The target here is a winged helix-turn-helix transcriptional regulator from Demequina, a member of a family of DNA-binding proteins; the sequence below may be just one domain of it.

Target sequence: MSDQKSPRCRVDDEDLAEILDLLANRWTVVTVTALEQGRSRFGEVRDMTGMSAQLQSKTLKRLEASGLVDRTVYAEVPPRVEYELSSLGESLCPVMRSINGWADEHADEVIAARAARAVDA

The starting binder is an 82-residue helical minibinder.

Starting binder sequence: SDEAAREARALITMRFLQRLRELGPGQPERALDVVREYLRRMKARGLKVDAPLKKQIVKRFARRIQDPEATERARRILEAAQ

Nothing described here has been made or tested: the structures are computed models, and every effect on binding is a prediction.

In the starting model, the binder's helices 1 and 3 do the work. Along helix 1, Ala10, Met14 and Leu17 lie against a nonpolar strip of the target that includes Val29, Val30, Thr33 and Met48. Charged and polar residues surround that strip: Glu7 pairs with the target's Arg26, Arg15 with Asp104 and Arg21 with Glu36, while Gln18 hydrogen-bonds to Asn100. From helix 3, Leu53 reaches Met48, Gln56 covers Glu44 and Asp47, Lys59 pairs with Glu44, and Arg60 and Arg63 hydrogen-bond to the target's backbone around Ala34 and Gln37.

The first design carries one mutation, Thr13 to Ser, in the middle of helix 1. It would seem that Thr13 to Ser leaves predicted affinity for the target higher, so it becomes the running best. Thr13 only touches the target's Met48. Ser13 keeps that contact and adds a side-chain hydrogen bond to Met48's backbone. Serine is smaller and still has its hydroxyl, which may let it sit closer. Nearby, Arg9 gives up its own bond to Met48's backbone but now rests on Gly50.

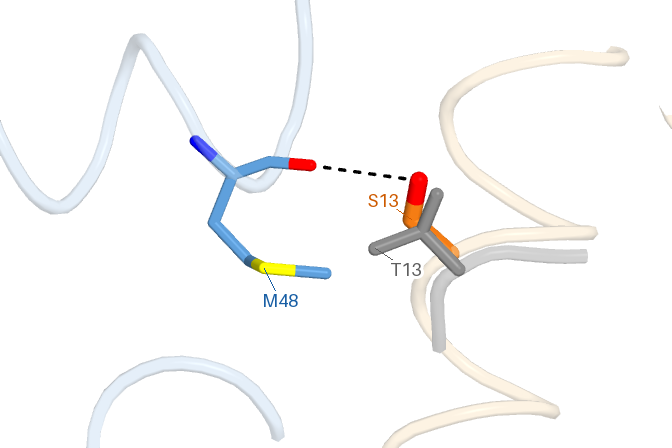
Close-up of Thr13 to Ser, old side chain gray and new one orange, with the target's Met48 in blue. These views use one predicted model apiece and draw its polar contacts as dashes; the text goes by what most predictions agree on, which may be fewer bonds.

Next is Phe16 to Asn, also on helix 1. Relative to the running best, Phe16 to Asn seems to disfavor complex formation with the target, in prediction, and it is dropped. Phe16 lies on the target's Met48; Asn16 has no lasting contact at all. The likely reason is polarity, since a short amide is a poor partner for a methionine. The side-chain bonds from Arg9 to Asp47's backbone and from Ser13 to Met48's backbone disappear too.

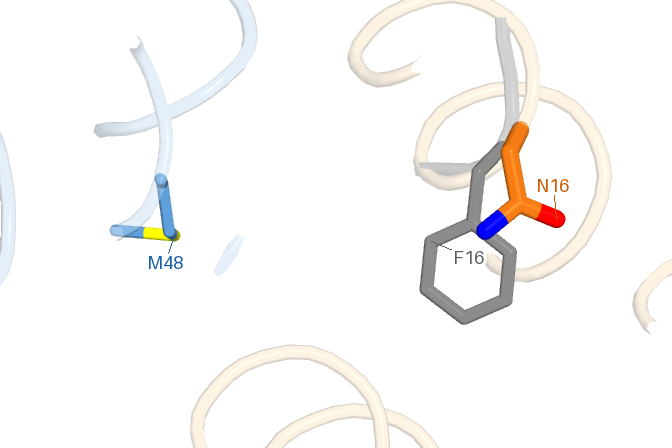
Close-up of Phe16 to Asn, with the target's Met48 drawn.

On helix 3, the mutation is Arg60 to Val. It was evaluated for its effect on binding to the target, and the predicted call is unfavorable, so the running best stands. Arg60 hydrogen-bonds to the backbone of the target's Ala34 and lies over Gln37 and Met48. Val60 keeps only Gln37. Valine is short and can't hydrogen-bond through its side chain, which probably accounts for the loss.

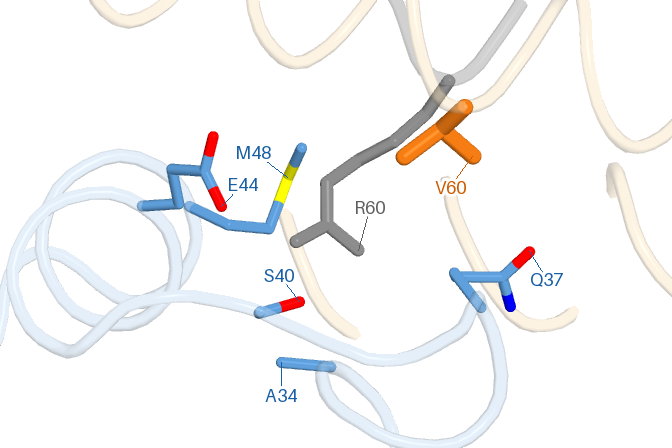
Close-up of Arg60 to Val, with the target's Ala34, Gln37, Ser40, Glu44 and Met48 drawn.

Now Leu53 to Phe, on helix 3. Under Leu53 to Phe, the predicted affinity of this binder moves sharply downward, and the mutation is discarded. Both side chains lie on the target's Met48, so the direct contact survives. What goes missing is on helix 1: Arg9 loses Asp47's backbone and Gly50, and Ser13 loses Met48's backbone. Perhaps the bulkier ring pushes the neighboring contacts out of place.

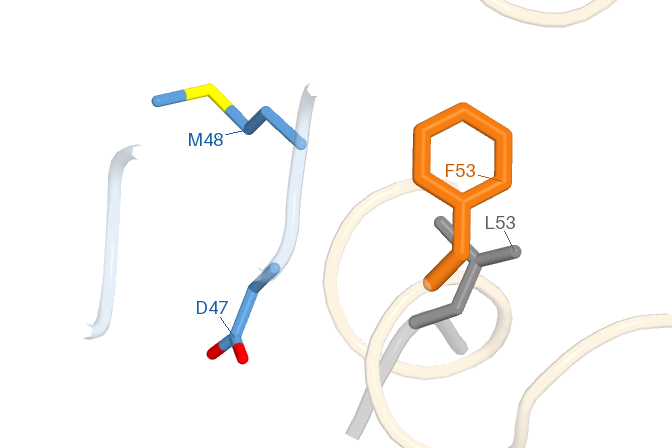
Close-up of Leu53 to Phe, with the target's Asp47 and Met48 drawn.

This design pairs two mutations, Gln18 to Tyr on helix 1 and Gln56 to Asp on helix 3. It would seem that the pair leaves predicted affinity for the target much lower, and neither is kept. Gln18 hydrogen-bonds to the target's Thr33 and Asn100; Tyr18 swaps those bonds for contact with Asn100, Gly101 and Asp104. Gln56 covers Glu44, Asp47 and Met48, whereas Asp56 has only a faint touch on Glu44 and Met48. An acid facing two target acids is an unpromising match, but the design can't say which mutation costs more.

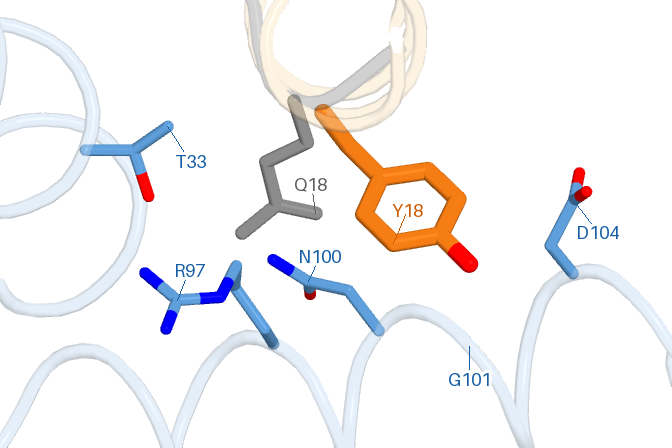
Close-up of Gln18 to Tyr, with the target's Thr33, Arg97, Asn100, Gly101 and Asp104 drawn.

Back on helix 1, the mutation is Arg21 to Gln. Relative to the running best, Arg21 to Gln seems to favor complex formation with the target, again as a prediction, and it is carried forward. Arg21 has a salt bridge with the target's Glu36, but it also sits near Arg97, another positive charge. Gln21 gives up the salt bridge, stays against Glu36 and hydrogen-bonds to Gln37. Relief from the like charge is a plausible reason that the trade pays.

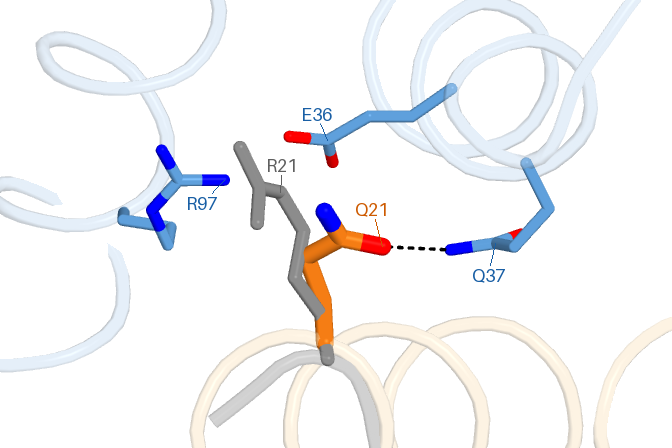
Close-up of Arg21 to Gln, with the target's Glu36, Gln37 and Arg97 drawn.

Near the start of helix 1, consider Arg6 to Tyr. It was evaluated for its effect on binding to the target, and the predicted call is unfavorable; Arg6 stays. Arg6 has only marginal contact with the target's Thr49, Gly50 and Ser52, while Tyr6 lies against Trp27, Met51 and Leu55. That looks like an improvement on paper, and the contacts don't explain why the prediction goes the other way.

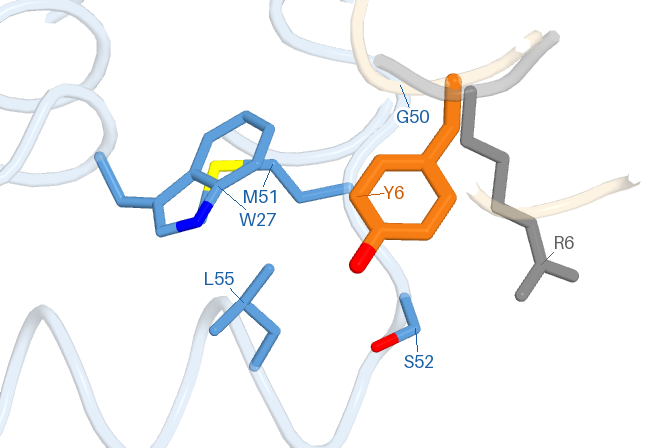
Close-up of Arg6 to Tyr, with the target's Trp27, Gly50, Met51, Ser52 and Leu55 drawn.

Toward the end of helix 1, the mutation is Glu22 to Asp. Under Glu22 to Asp, the predicted affinity of this binder does not move, so the running best is unchanged. Glu22 has no lasting contact with the target, and Asp22 forms a salt bridge with Arg97. The charge is the same and the side chain one carbon shorter. Arg60 loses its contact with Gln37 here, which may offset the new pair.

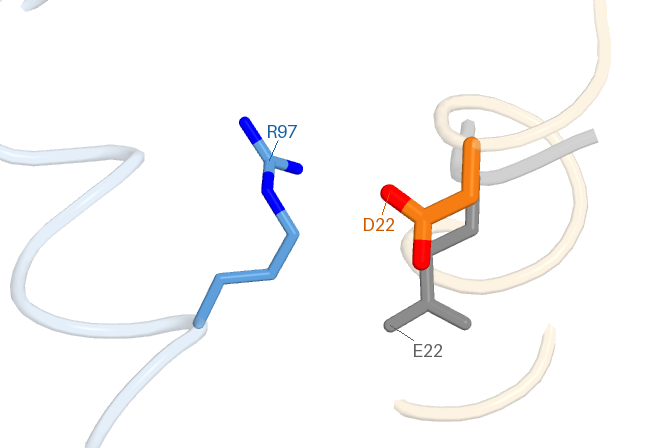
Close-up of Glu22 to Asp, with the target's Arg97 drawn.

Position 6 returns as Arg6 to Met, together with Ala74 to Val on helix 4. It would seem that this pair leaves predicted affinity for the target higher, and both mutations enter the running best. Met6 lies on the target's Trp27, Met51, Ser52 and Leu55, where Arg6 has little hold. A flexible, nonpolar side chain suits that mostly greasy patch, though Tyr6 reaches much of it too and fares worse. Residue 74 doesn't touch the target before or after. Since the two come together, the gain can't be assigned to Met6 alone.

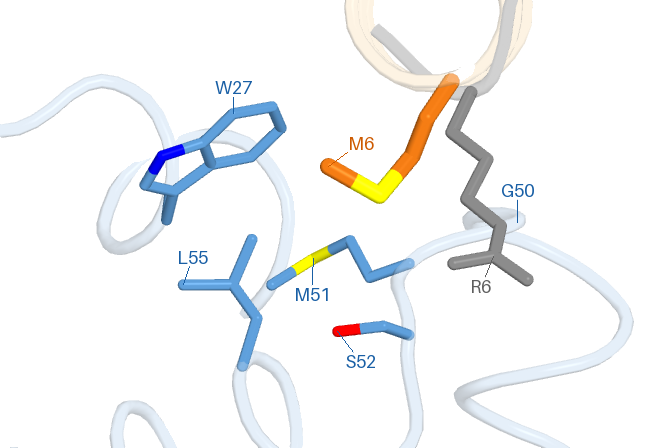
Close-up of Arg6 to Met, with the target's Trp27, Gly50, Met51, Ser52 and Leu55 drawn.

On helix 3 again, Gln56 to Arg. Relative to the running best, Gln56 to Arg seems to strongly disfavor complex formation with the target, by prediction, and Gln56 stays. This one is a puzzle: Arg56 keeps contact with the target's Glu44, Asp47 and Met48 and adds salt bridges to both acids. Meanwhile, Arg9 loses its bond to Asp47's backbone, Pro52 its contact with Asp47, and Arg60 its bond to Ser40. Those losses may matter, but the contacts alone don't settle it.

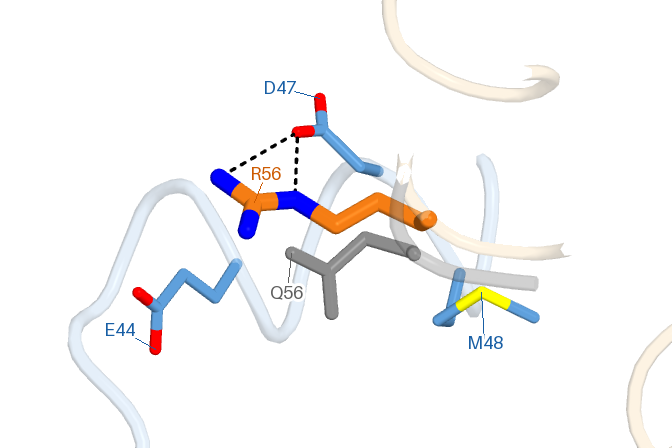
Close-up of Gln56 to Arg, with the target's Glu44, Asp47 and Met48 drawn.

In the middle of helix 1, the mutation is Met14 to Val. It was evaluated for its effect on binding to the target, and the predicted call is neutral, so it isn't adopted. Met14 covers the target's Val29, Val30 and Thr33; the shorter Val14 still covers both valines but misses Thr33. Keeping a nonpolar side chain against the valines is probably enough to hold the prediction level.

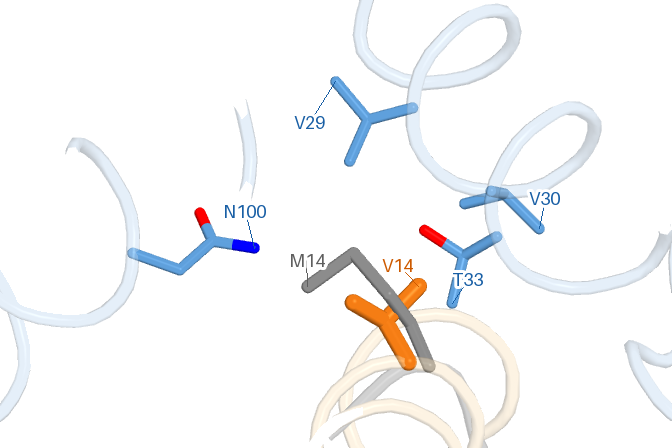
Close-up of Met14 to Val, with the target's Val29, Val30, Thr33 and Asn100 drawn.

Glu22 to Asp comes up again, now with Met6 and Val74 in the background. Under Glu22 to Asp, the predicted affinity of this binder does not move this time either, and Glu22 remains. Glu22 grazes the target's Arg97, and Asp22 forms a salt bridge with it. A pair at the rim, open to water, may simply be worth little.

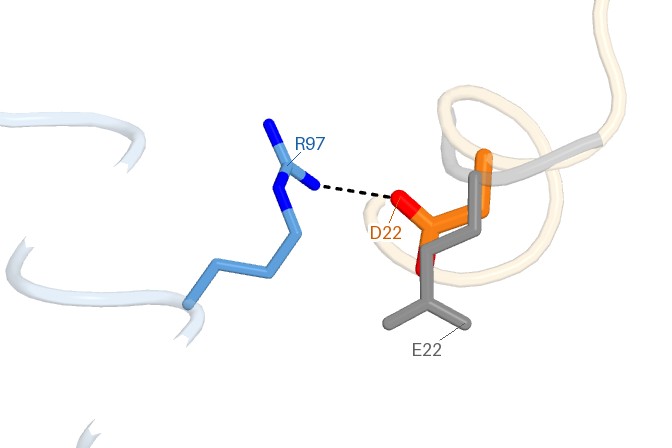
Close-up of Glu22 to Asp in the newer background, with the target's Arg97 drawn.

On helix 3, Ile57 to Val. It would seem that Ile57 to Val leaves predicted affinity for the target where it was, and the running best stays put. Either side chain only grazes the target's Met48, and the two differ by a single carbon, so little change is expected.

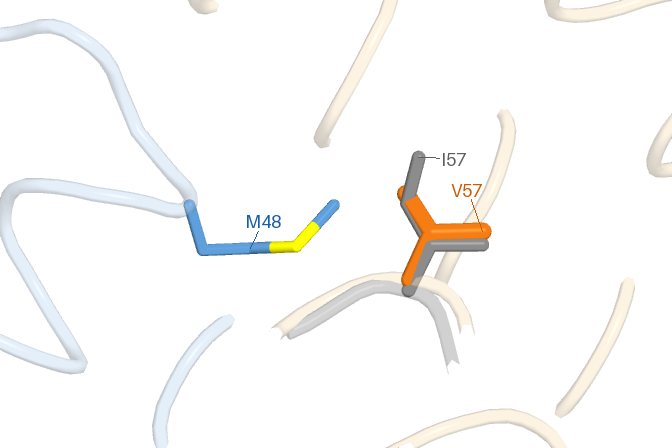
Close-up of Ile57 to Val, with the target's Met48 drawn.

Further along helix 3 is Arg63 to Lys. Relative to the running best, Arg63 to Lys seems to leave predicted complex formation with the target unaffected, and Arg63 is kept. Arg63 hydrogen-bonds to the backbone of the target's Gln37 and Arg39 and lies over Gln37 and Gly38. Lys63 retains only the bond to Gln37's backbone. Arg60 shifts as well, gaining contact with Gln37 and losing its bond to Ser40.

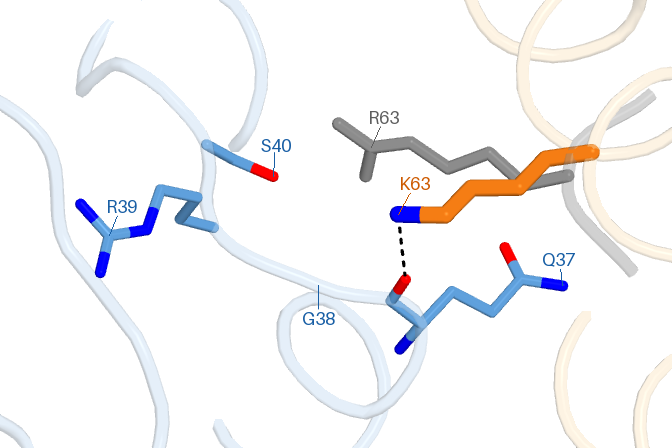
Close-up of Arg63 to Lys, with the target's Gln37, Gly38, Arg39 and Ser40 drawn.

Two mutations share the next design: Gly24 to Pro, in the loop after helix 1, and Ile57 to Val. The pair was evaluated for its effect on binding to the target, and the predicted call is neutral; neither is taken up. Residue 24 has no lasting target contact as glycine or proline, and residue 57 just grazes Met48 either way, so the interface gives no reason for a shift.

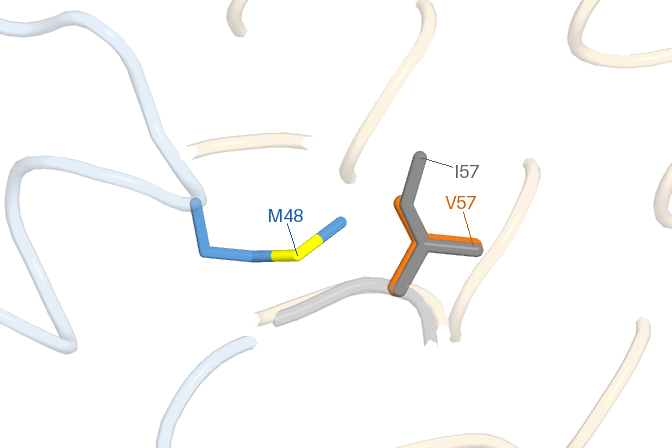
Close-up of Ile57 to Val from the paired design, with the target's Met48 drawn.

Arg63 is tried once more, as Arg63 to Leu. Under Arg63 to Leu, the predicted affinity of this binder does not move, and Arg63 stays. Leu63 can't hydrogen-bond through its side chain and makes no lasting contact, so everything Arg63 does with Gln37, Gly38 and Arg39 is gone. Arg60 again picks up Gln37 and drops Ser40. With Lys63 level too, this edge contact appears to contribute little.

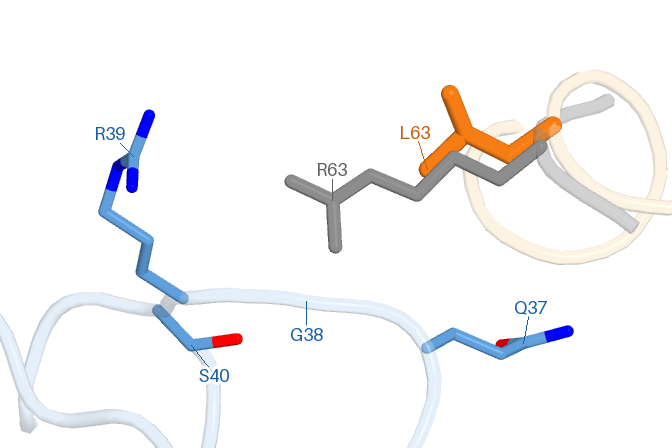
Close-up of Arg63 to Leu, with the target's Gln37, Gly38, Arg39 and Ser40 drawn.

Another paired design has Met6 to Val on helix 1 and Leu53 to Tyr on helix 3. It would seem that the pair leaves predicted affinity for the target much lower, and both are rejected. Val6 barely reaches the target's Trp27, Gly50 and Met51, probably because it is shorter than methionine. Tyr53 leaves Met48 for Asp47 and Gly50, and Arg9 loses its bond to Asp47's backbone. The blame can't be divided, although Phe53 alone also does badly.

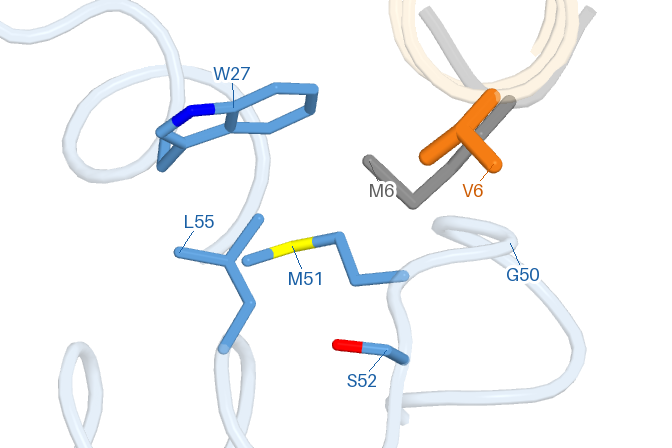
Close-up of Met6 to Val, with the target's Trp27, Gly50, Met51, Ser52 and Leu55 drawn.

That leaves the design with Met6, Ser13, Gln21 and Val74 as the overall best, predicted to bind far better than the starting binder.

Final binder sequence: SDEAAMEARALISMRFLQRLQELGPGQPERALDVVREYLRRMKARGLKVDAPLKKQIVKRFARRIQDPEATERVRRILEAAQ

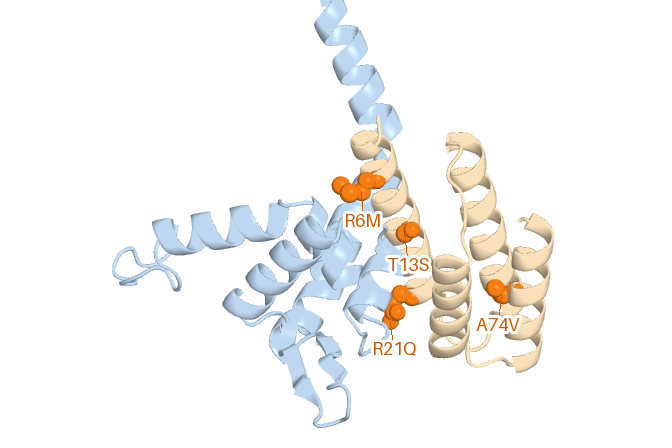
The whole final complex, target pale blue and binder pale orange, with the side chains that differ from the start as orange spheres.

So what does this target want from a binder? The predictions favor a nonpolar core around the target's Met48, with Phe16 and Leu53 in place. Asparagine at 16 loses ground, and aromatic rings at 53 go with large drops, one of them in a paired design. Position 14 needs something nonpolar, but methionine and valine do equally well. At position 6, methionine looks best against Trp27, Met51 and Leu55, with the caveat that it arrived alongside Val74.

Around that core, the predictions favor small or neutral polar groups: serine at 13, and glutamine at 21, where arginine sits too near the target's Arg97. Glutamine is also the safer choice at 56, since arginine does badly despite its new salt bridges, and aspartate appears in a poor pair. Keep Arg60 for its reach to Ala34's backbone, and watch Arg9: its bond to Asp47's backbone is missing from every design with a large predicted drop, though that is a correlation, not a proven cause. Positions 22, 57 and 63 tolerate the changes tried, so they are poor places to look for gains. Above all, don't judge a mutation by its new contacts alone; check what its neighbors lose.